The starting design was an antibody Fv set against a DUF4440 domain-containing protein from Nocardia, with VH lying along a target helix and VL reaching the loops and strands beside it.

Target sequence: MDIEDSIASLHADLAAWLGSPAPFEVFERFAAAQHERFSMVSVSGAVLERDALLAGLREARNARPGLRIEISGITELARFGENVVVRFLERHLTEDENSARRVTAVLSAVEGFELGYRWLTVHETPVEE

Starting design: VH: QVELVQSGAEVKKPGESLKISCKGSGYDIDYFPIGWVRQAPGKGLEWMGEIEARKGETEYSPSFQGQVTISADKSISTAYLQWSSLKASDTAMYYCARFNLLFGELRYWGQGTLVTVSS VL: DIALTQPASVSGSPGQSITISCTGTSSDINGGGFISWYQQHPGKAPKLMIYEAYPHPSGVSNRFSGSKSGNTASLTISGLQAEDEADYYCSSFRIANRQFVFGGGTKLTVL

Backbone model:
Amino acid sequence: MDIEDSIASLHADLAAWLGSPAPFEVFERFAAAQHERFSMVSVSGAVLERDALLAGLREARNARPGLRIEISGITELARFGENVVVRFLERHLTEDENSARRVTAVLSAVEGFELGYRWLTVHETPVEE
Amino acid sequence: QVELVQSGAEVKKPGESLKISCKGSGYDIDYFPIGWVRQAPGKGLEWMGEIEARKGETEYSPSFQGQVTISADKSISTAYLQWSSLKASDTAMYYCARFNLLFGELRYWGQGTLVTVSS
Amino acid sequence: DIALTQPASVSGSPGQSITISCTGTSSDINGGGFISWYQQHPGKAPKLMIYEAYPHPSGVSNRFSGSKSGNTASLTISGLQAEDEADYYCSSFRIANRQFVFGGGTKLTVL
């Protein structure tokens, strides 16, 4: 799976988990894509490590009914061996509300992994549109 | 399954110290901050602050900074709210609630601890 | 910090729809904060009803819905029932400075 498909697939899983009563396997697939040392800076500025993020998300099944996530403007910023730094725009869309964030992320390519990449870190900055 | 159980009601005099507790079960306290909410008799809800037990980091509402101490003992999954010197105006119901920093929500609440401070 | 304004009371008859407003700034409401709504019956702890203005948490009737427009968040209760009589609080978790604040509360009376 190439990097653009991997980014889109991960966010389709996230949207399915947050936006519907999705099967638990959707959450497990999302969780498997997070590197064991994953961390992120969320739109709120909170620093969330892998287990704290996943604990919070596990309880958020269908917390945003009908959520869709659109990814655009994927730009490869740097590559160091199997590690790739990307930037993209992430839009969260519901019937009544839209929001956006600009994302910088570091992904590590994993041979034989179904989703192609494991996520090392994410930094989200809110964007007004 | 997730449960927050608070210590029992307290009757105190002005100037006395007090420490009330909130014990969590059914989840890992390391992954969710515990917040404290005050409700004076007949009044609305007031956010006091929260603690991330894993890091020992506390955030206070400006109105309560320096007025109370929020602490935790993660070995027994318990958060605390304490006063060094109670005032009559501290008479209120005090709730703990589990805070989700990712979504800014208080999904699980303790049963409340009534604190009465009178002469 | 009194950033969120709610009406002191609202009333309605069984079967009607009612709306409770929560007004603040852009930093509190539209794009600037995460909005939640809580129901509190007398003598009981508050219960989370609405997260992020729109979603229904598990175990909350679909008669409860949230929305945001401009600097106002709204809770709508359709098909009003006697059991809906309670106090309702909005809250905002402000993204920019990670501060949490409650609205002043609204008493709902079912006639």

Numbering runs sequentially along each chain, without an antibody scheme. All structures and effects described here were computed, with each prediction judged at the binding interface, and none was measured.

VH Y31 and F32 rested on the target helix between D51 and E59, while VH L102 and F103, in CDR-H3, covered a nonpolar patch of target L48, L53, L57 and A60. Salt bridges joined VH R54 to target E49, VH R98 to target E59 and VL K68 to target E97. CDR-L3 gathered around target S44, and the CDR-L2 region met target A63 to P65. Each new design was built on the best so far, called the template.

The predicted consequence of VH R98Q was greatly weakened binding. The arginine, at the base of CDR-H3, had paired with target E59, and with glutamine the complex could not be modelled reliably. Glutamine can form hydrogen bonds but is shorter and uncharged, so the missing salt bridge was the likely cause.

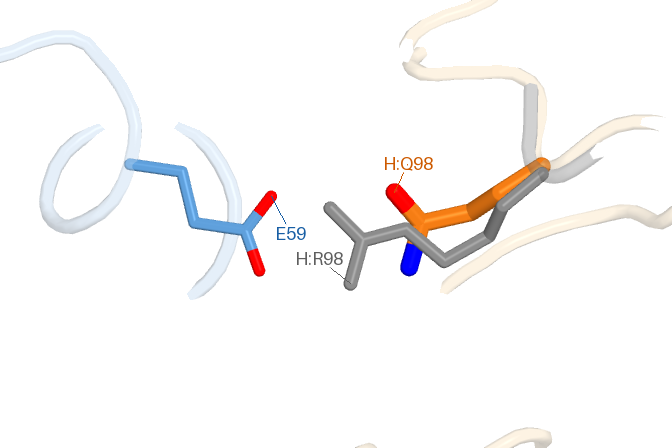
VH R98Q is shown beside target E59, with the old side chain in gray, the new one in orange and the target in blue. Dashes in these pictures mark polar contacts in a single prediction; only those that persist from model to model count as bonds in the text.

Basically, VL Y54R/R98Y pushed predicted binding sharply downward. VL Y54 had only grazed target T94 and D96, whereas VL R98 had lain against target S44 and A46. No dependable binding arrangement emerged, so there were no new contacts to inspect, and neither substitution could be blamed alone.

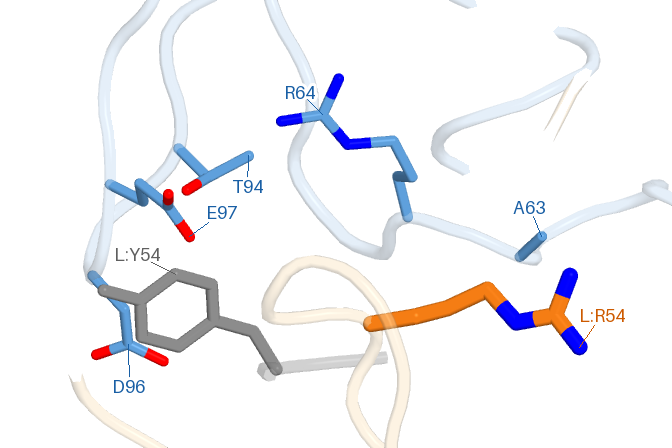
VL Y54R is shown with target A63, R64, T94, D96 and E97.

In comparison to the template, the binder carrying VH Y31D/L102V/Y108S showed a gain in predicted affinity and became the new template. VH D31 stayed against target D51, A52 and A55, although it exchanged a hydrogen bond to D51 for a close approach of like charges. The smaller VH V102 kept only target L53 among the leucine's partners, and VH S108 lost a faint contact with target E59.

Elsewhere, VH R54 lost its salt bridge, but VH N100 gained a hydrogen bond to the backbone of target G56 and VH F103 reached target L57. Better seating of CDR-H3 may have outweighed the losses, though no single substitution could be credited.

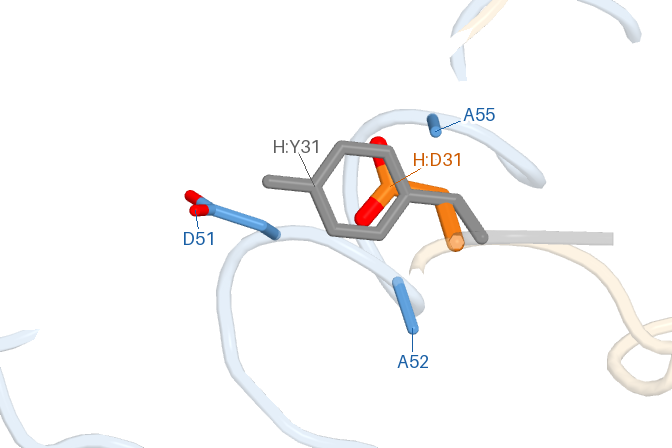
VH Y31D is shown with target D51, A52 and A55.

The variant combining VH R54Q/R107F with VL R98G looked like a much worse binder than the template in the prediction, which gave it no convincing placement. VH R54 had been only marginally engaged, but VH R107 had held target E59 through a salt bridge and a hydrogen bond to its backbone, and VL R98 had covered target S44 and A46. Removing three positive charges near an acidic surface plausibly cost attraction as well as packing.

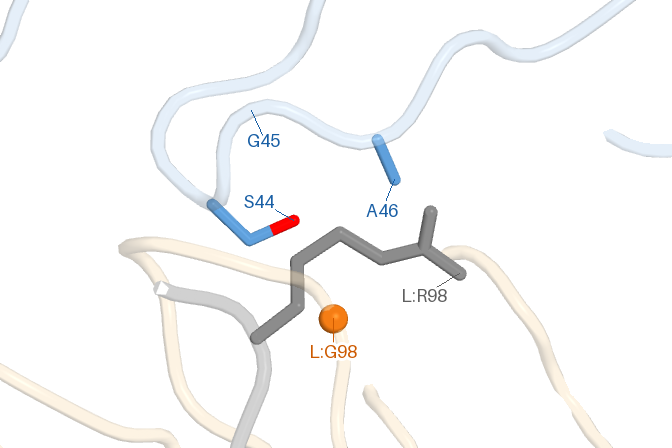
VL R98G is shown with target S44, G45 and A46.

In silico, VL Y54S was expected to raise affinity, and it was carried forward. The tyrosine in CDR-L2 had brushed target R64, and the serine brushed target D96 instead. Such faint contacts did not explain the gain.

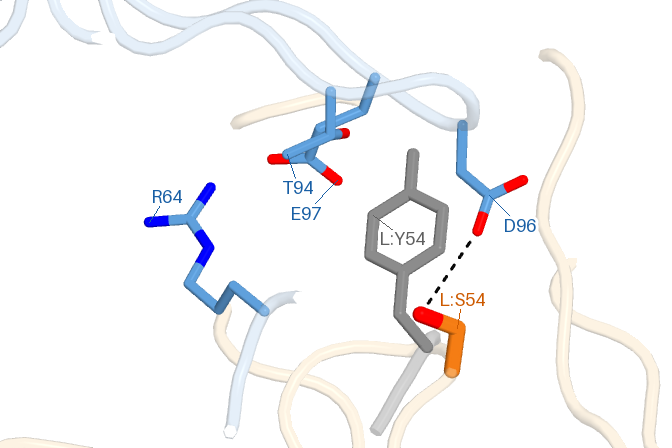
VL Y54S is shown with target R64, T94, D96 and E97.

The computed consequence of VH I29F/E105Y was strengthened binding, and both substitutions joined the template. VH position 29 had no lasting target contact before or after. VH E105 had none either, but the tyrosine lay against target E59 and hydrogen-bonded to it, while VH N100 gained a hydrogen bond to the same residue. Replacing a negative charge with a hydrogen-bond donor near a carboxylate was the more obvious explanation, although an indirect contribution from VH F29 remained possible.

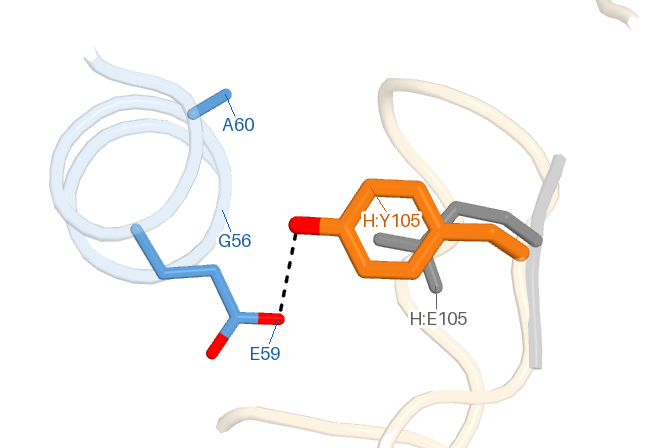
VH E105Y is shown with target G56, E59 and A60.

VH F32Y/V102F with VL S54G drove modelled binding steeply downward, leaving no trustworthy structure of the complex. In the template, VH F32 had covered target A55, G56 and E59, VH V102 had nestled among target L48, L53 and G56, and VL S54 had skimmed the target loop around A63. Phenylalanine may have been too bulky for the valine's site, but the added hydroxyl or the flexible glycine could also have mattered.

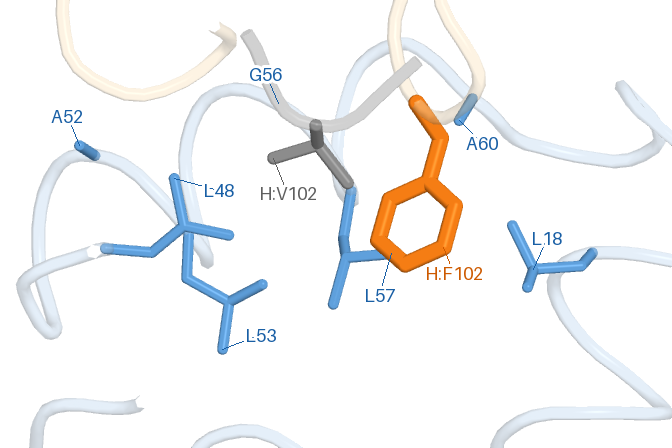
VH V102F is shown with target L18, L48, A52, L53, G56, L57 and A60.

Compared with the template, the binder carrying VH F32H/F103Y and VL F93N showed a large loss of predicted affinity. VH H32 kept target A55 and hydrogen-bonded to E59, but no longer covered G56. VH Y103 retained target A60 while giving up L18 and L57, and VL N93 scarcely reached target S44, where the phenylalanine had rested. The binder also shifted, shedding contacts with target A46, L48 and D51. All three replacements were more polar, suggesting that the new hydrogen bond could not repay the lost nonpolar packing.

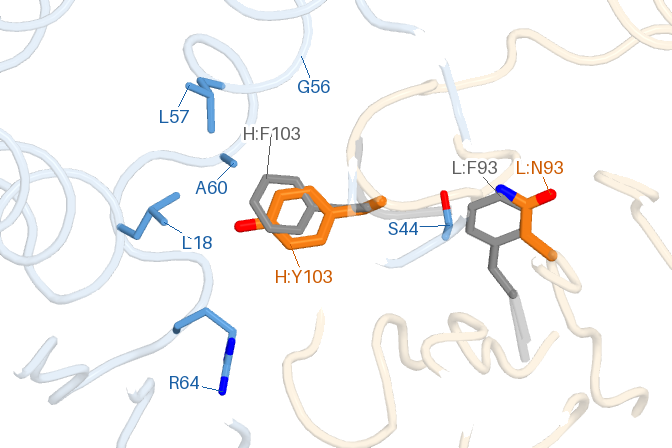
VH F103Y and VL F93N are shown with target L18, S44, G56, L57, A60 and R64.

The VH F103M variant looked like a better binder than the template in the model, and replaced it. Methionine kept target L18 and A60, while contact with target L57 passed to VH V102. VL Y51 gained target R64 and VL H56 gained target A63, although VL E52 lost its packing and salt bridge with R64. A flexible side chain that was still nonpolar probably allowed its neighbours to settle more closely.

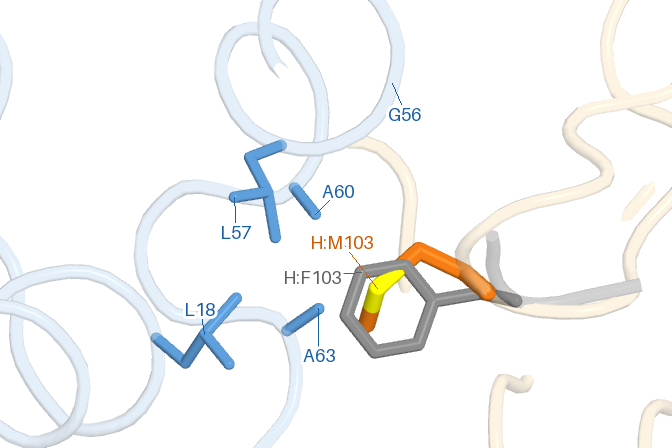
VH F103M is shown with target L18, G56, L57, A60 and A63.

In silico, VH Y105W was expected to lower affinity, so the tyrosine stayed. Tryptophan lay on target A60 and A63 instead of engaging E59. The backbone of VL G31 also lost a hydrogen bond to target E97, and VL H56 left target A63. The larger ring apparently could not make up for the tyrosine's hydrogen bond.

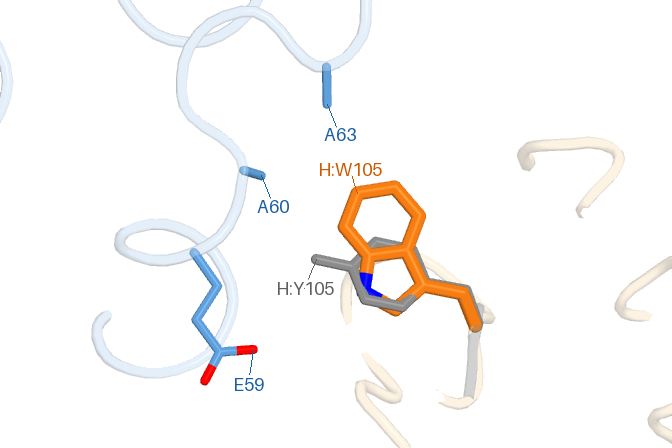
VH Y105W is shown with target E59, A60 and A63.

The predicted consequence of VL Y51W/I95M was much weaker binding. VL W51 kept target A63 and hydrogen-bonded to its backbone, but lost R64. VL M95 kept target V43 and traded P126 for S44, with which it formed a backbone-to-backbone hydrogen bond. Across the interface, VH L101 lost target L48 and VH Y105 lost its hydrogen bond to target E59. Local gains in VL may therefore have come at the expense of CDR-H3.

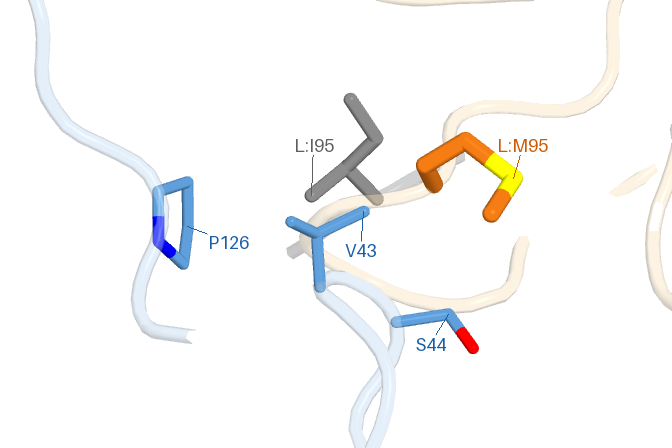
VL I95M is shown with target V43, S44 and P126.

Basically, VL F93T pushed computed binding far downward. Threonine hardly reached target S44, against which the ring had packed. VH M103 picked up target R64, but VH D31 moved off target D51 and VH N100 lost its hydrogen bond to target E59. This single substitution, consistent with the earlier design containing VL F93N, suggested that a small polar residue could not support the interface as the ring did.

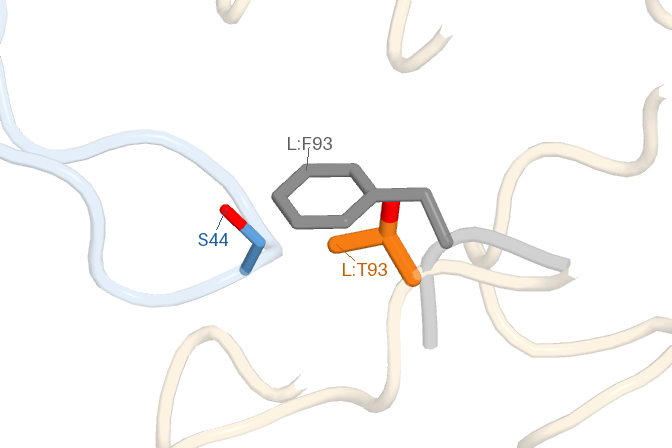
VL F93T is shown with target S44.

Relative to the template, the binder carrying VH V102I showed a large loss of modelled affinity. Isoleucine touched the same target residues as valine, L48, L53, G56 and L57, so its own contacts did not explain the drop. However, VH M103 exchanged target L18 for R64, VL Y51 lost target R64 and VL H56 lost target A63, while VH R54 gained target E49. One extra methylene in a snug site may have displaced the surrounding loops.

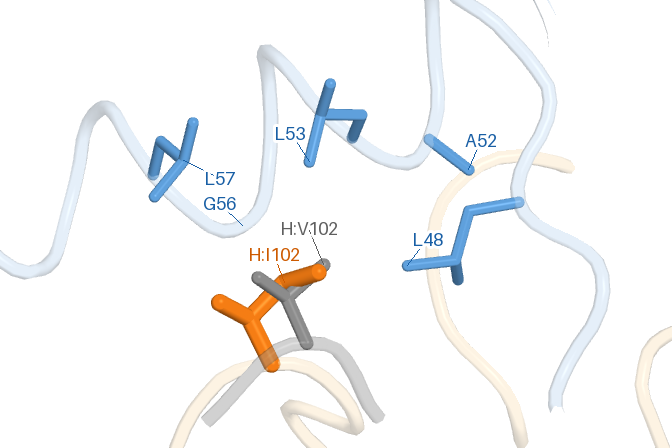
VH V102I is shown with target L48, A52, L53, G56 and L57.

The VH Y105D variant looked like a far worse binder than the template in the prediction. Aspartate made no stable target contact, forfeiting the tyrosine's packing and hydrogen bond with target E59. VH N100 also lost its bond to E59 and VH M103 left target L18, though VL I95 gained target S44. Repulsion from target E59 was a reasonable inference, since the original glutamate had also failed to engage.

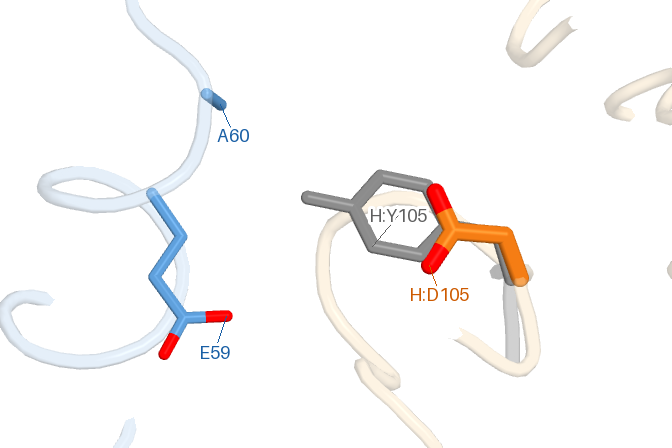
VH Y105D is shown with target E59 and A60.

The best design overall carried VH I29F/Y31D/L102V/F103M/E105Y/Y108S and VL Y54S. It was predicted to bind far better than the starting design, with a confidently modelled interface.

Final design: VH: QVELVQSGAEVKKPGESLKISCKGSGYDFDDFPIGWVRQAPGKGLEWMGEIEARKGETEYSPSFQGQVTISADKSISTAYLQWSSLKASDTAMYYCARFNLVMGYLRSWGQGTLVTVSS VL: DIALTQPASVSGSPGQSITISCTGTSSDINGGGFISWYQQHPGKAPKLMIYEASPHPSGVSNRFSGSKSGNTASLTISGLQAEDEADYYCSSFRIANRQFVFGGGTKLTVL

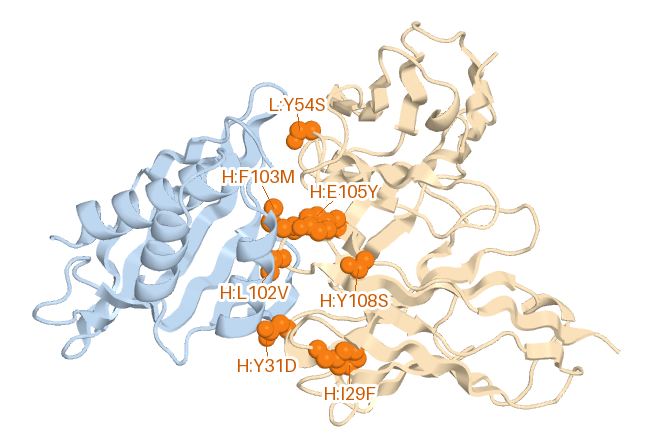
The whole final complex is shown with the target in pale blue, the binder in pale orange and the side chains that differ from the start as orange spheres.

For this target, the predictions favored surrounding target E59 with a positive charge at VH R98 and hydrogen-bond donors at VH N100 and Y105, with VH F32 lying on the helix. The nonpolar patch suited a compact valine at VH 102 and a flexible methionine at VH 103, alongside VL F93 on target S44 and VL Y51 on target A63 and R64. The predictions argued against removing the charge at VH 98, enlarging VH 102, placing an acid or tryptophan at VH 105, or making VL 93 small and polar. Replacing VL R98 or VH F32 also looked risky, although those positions were only ever changed together with others.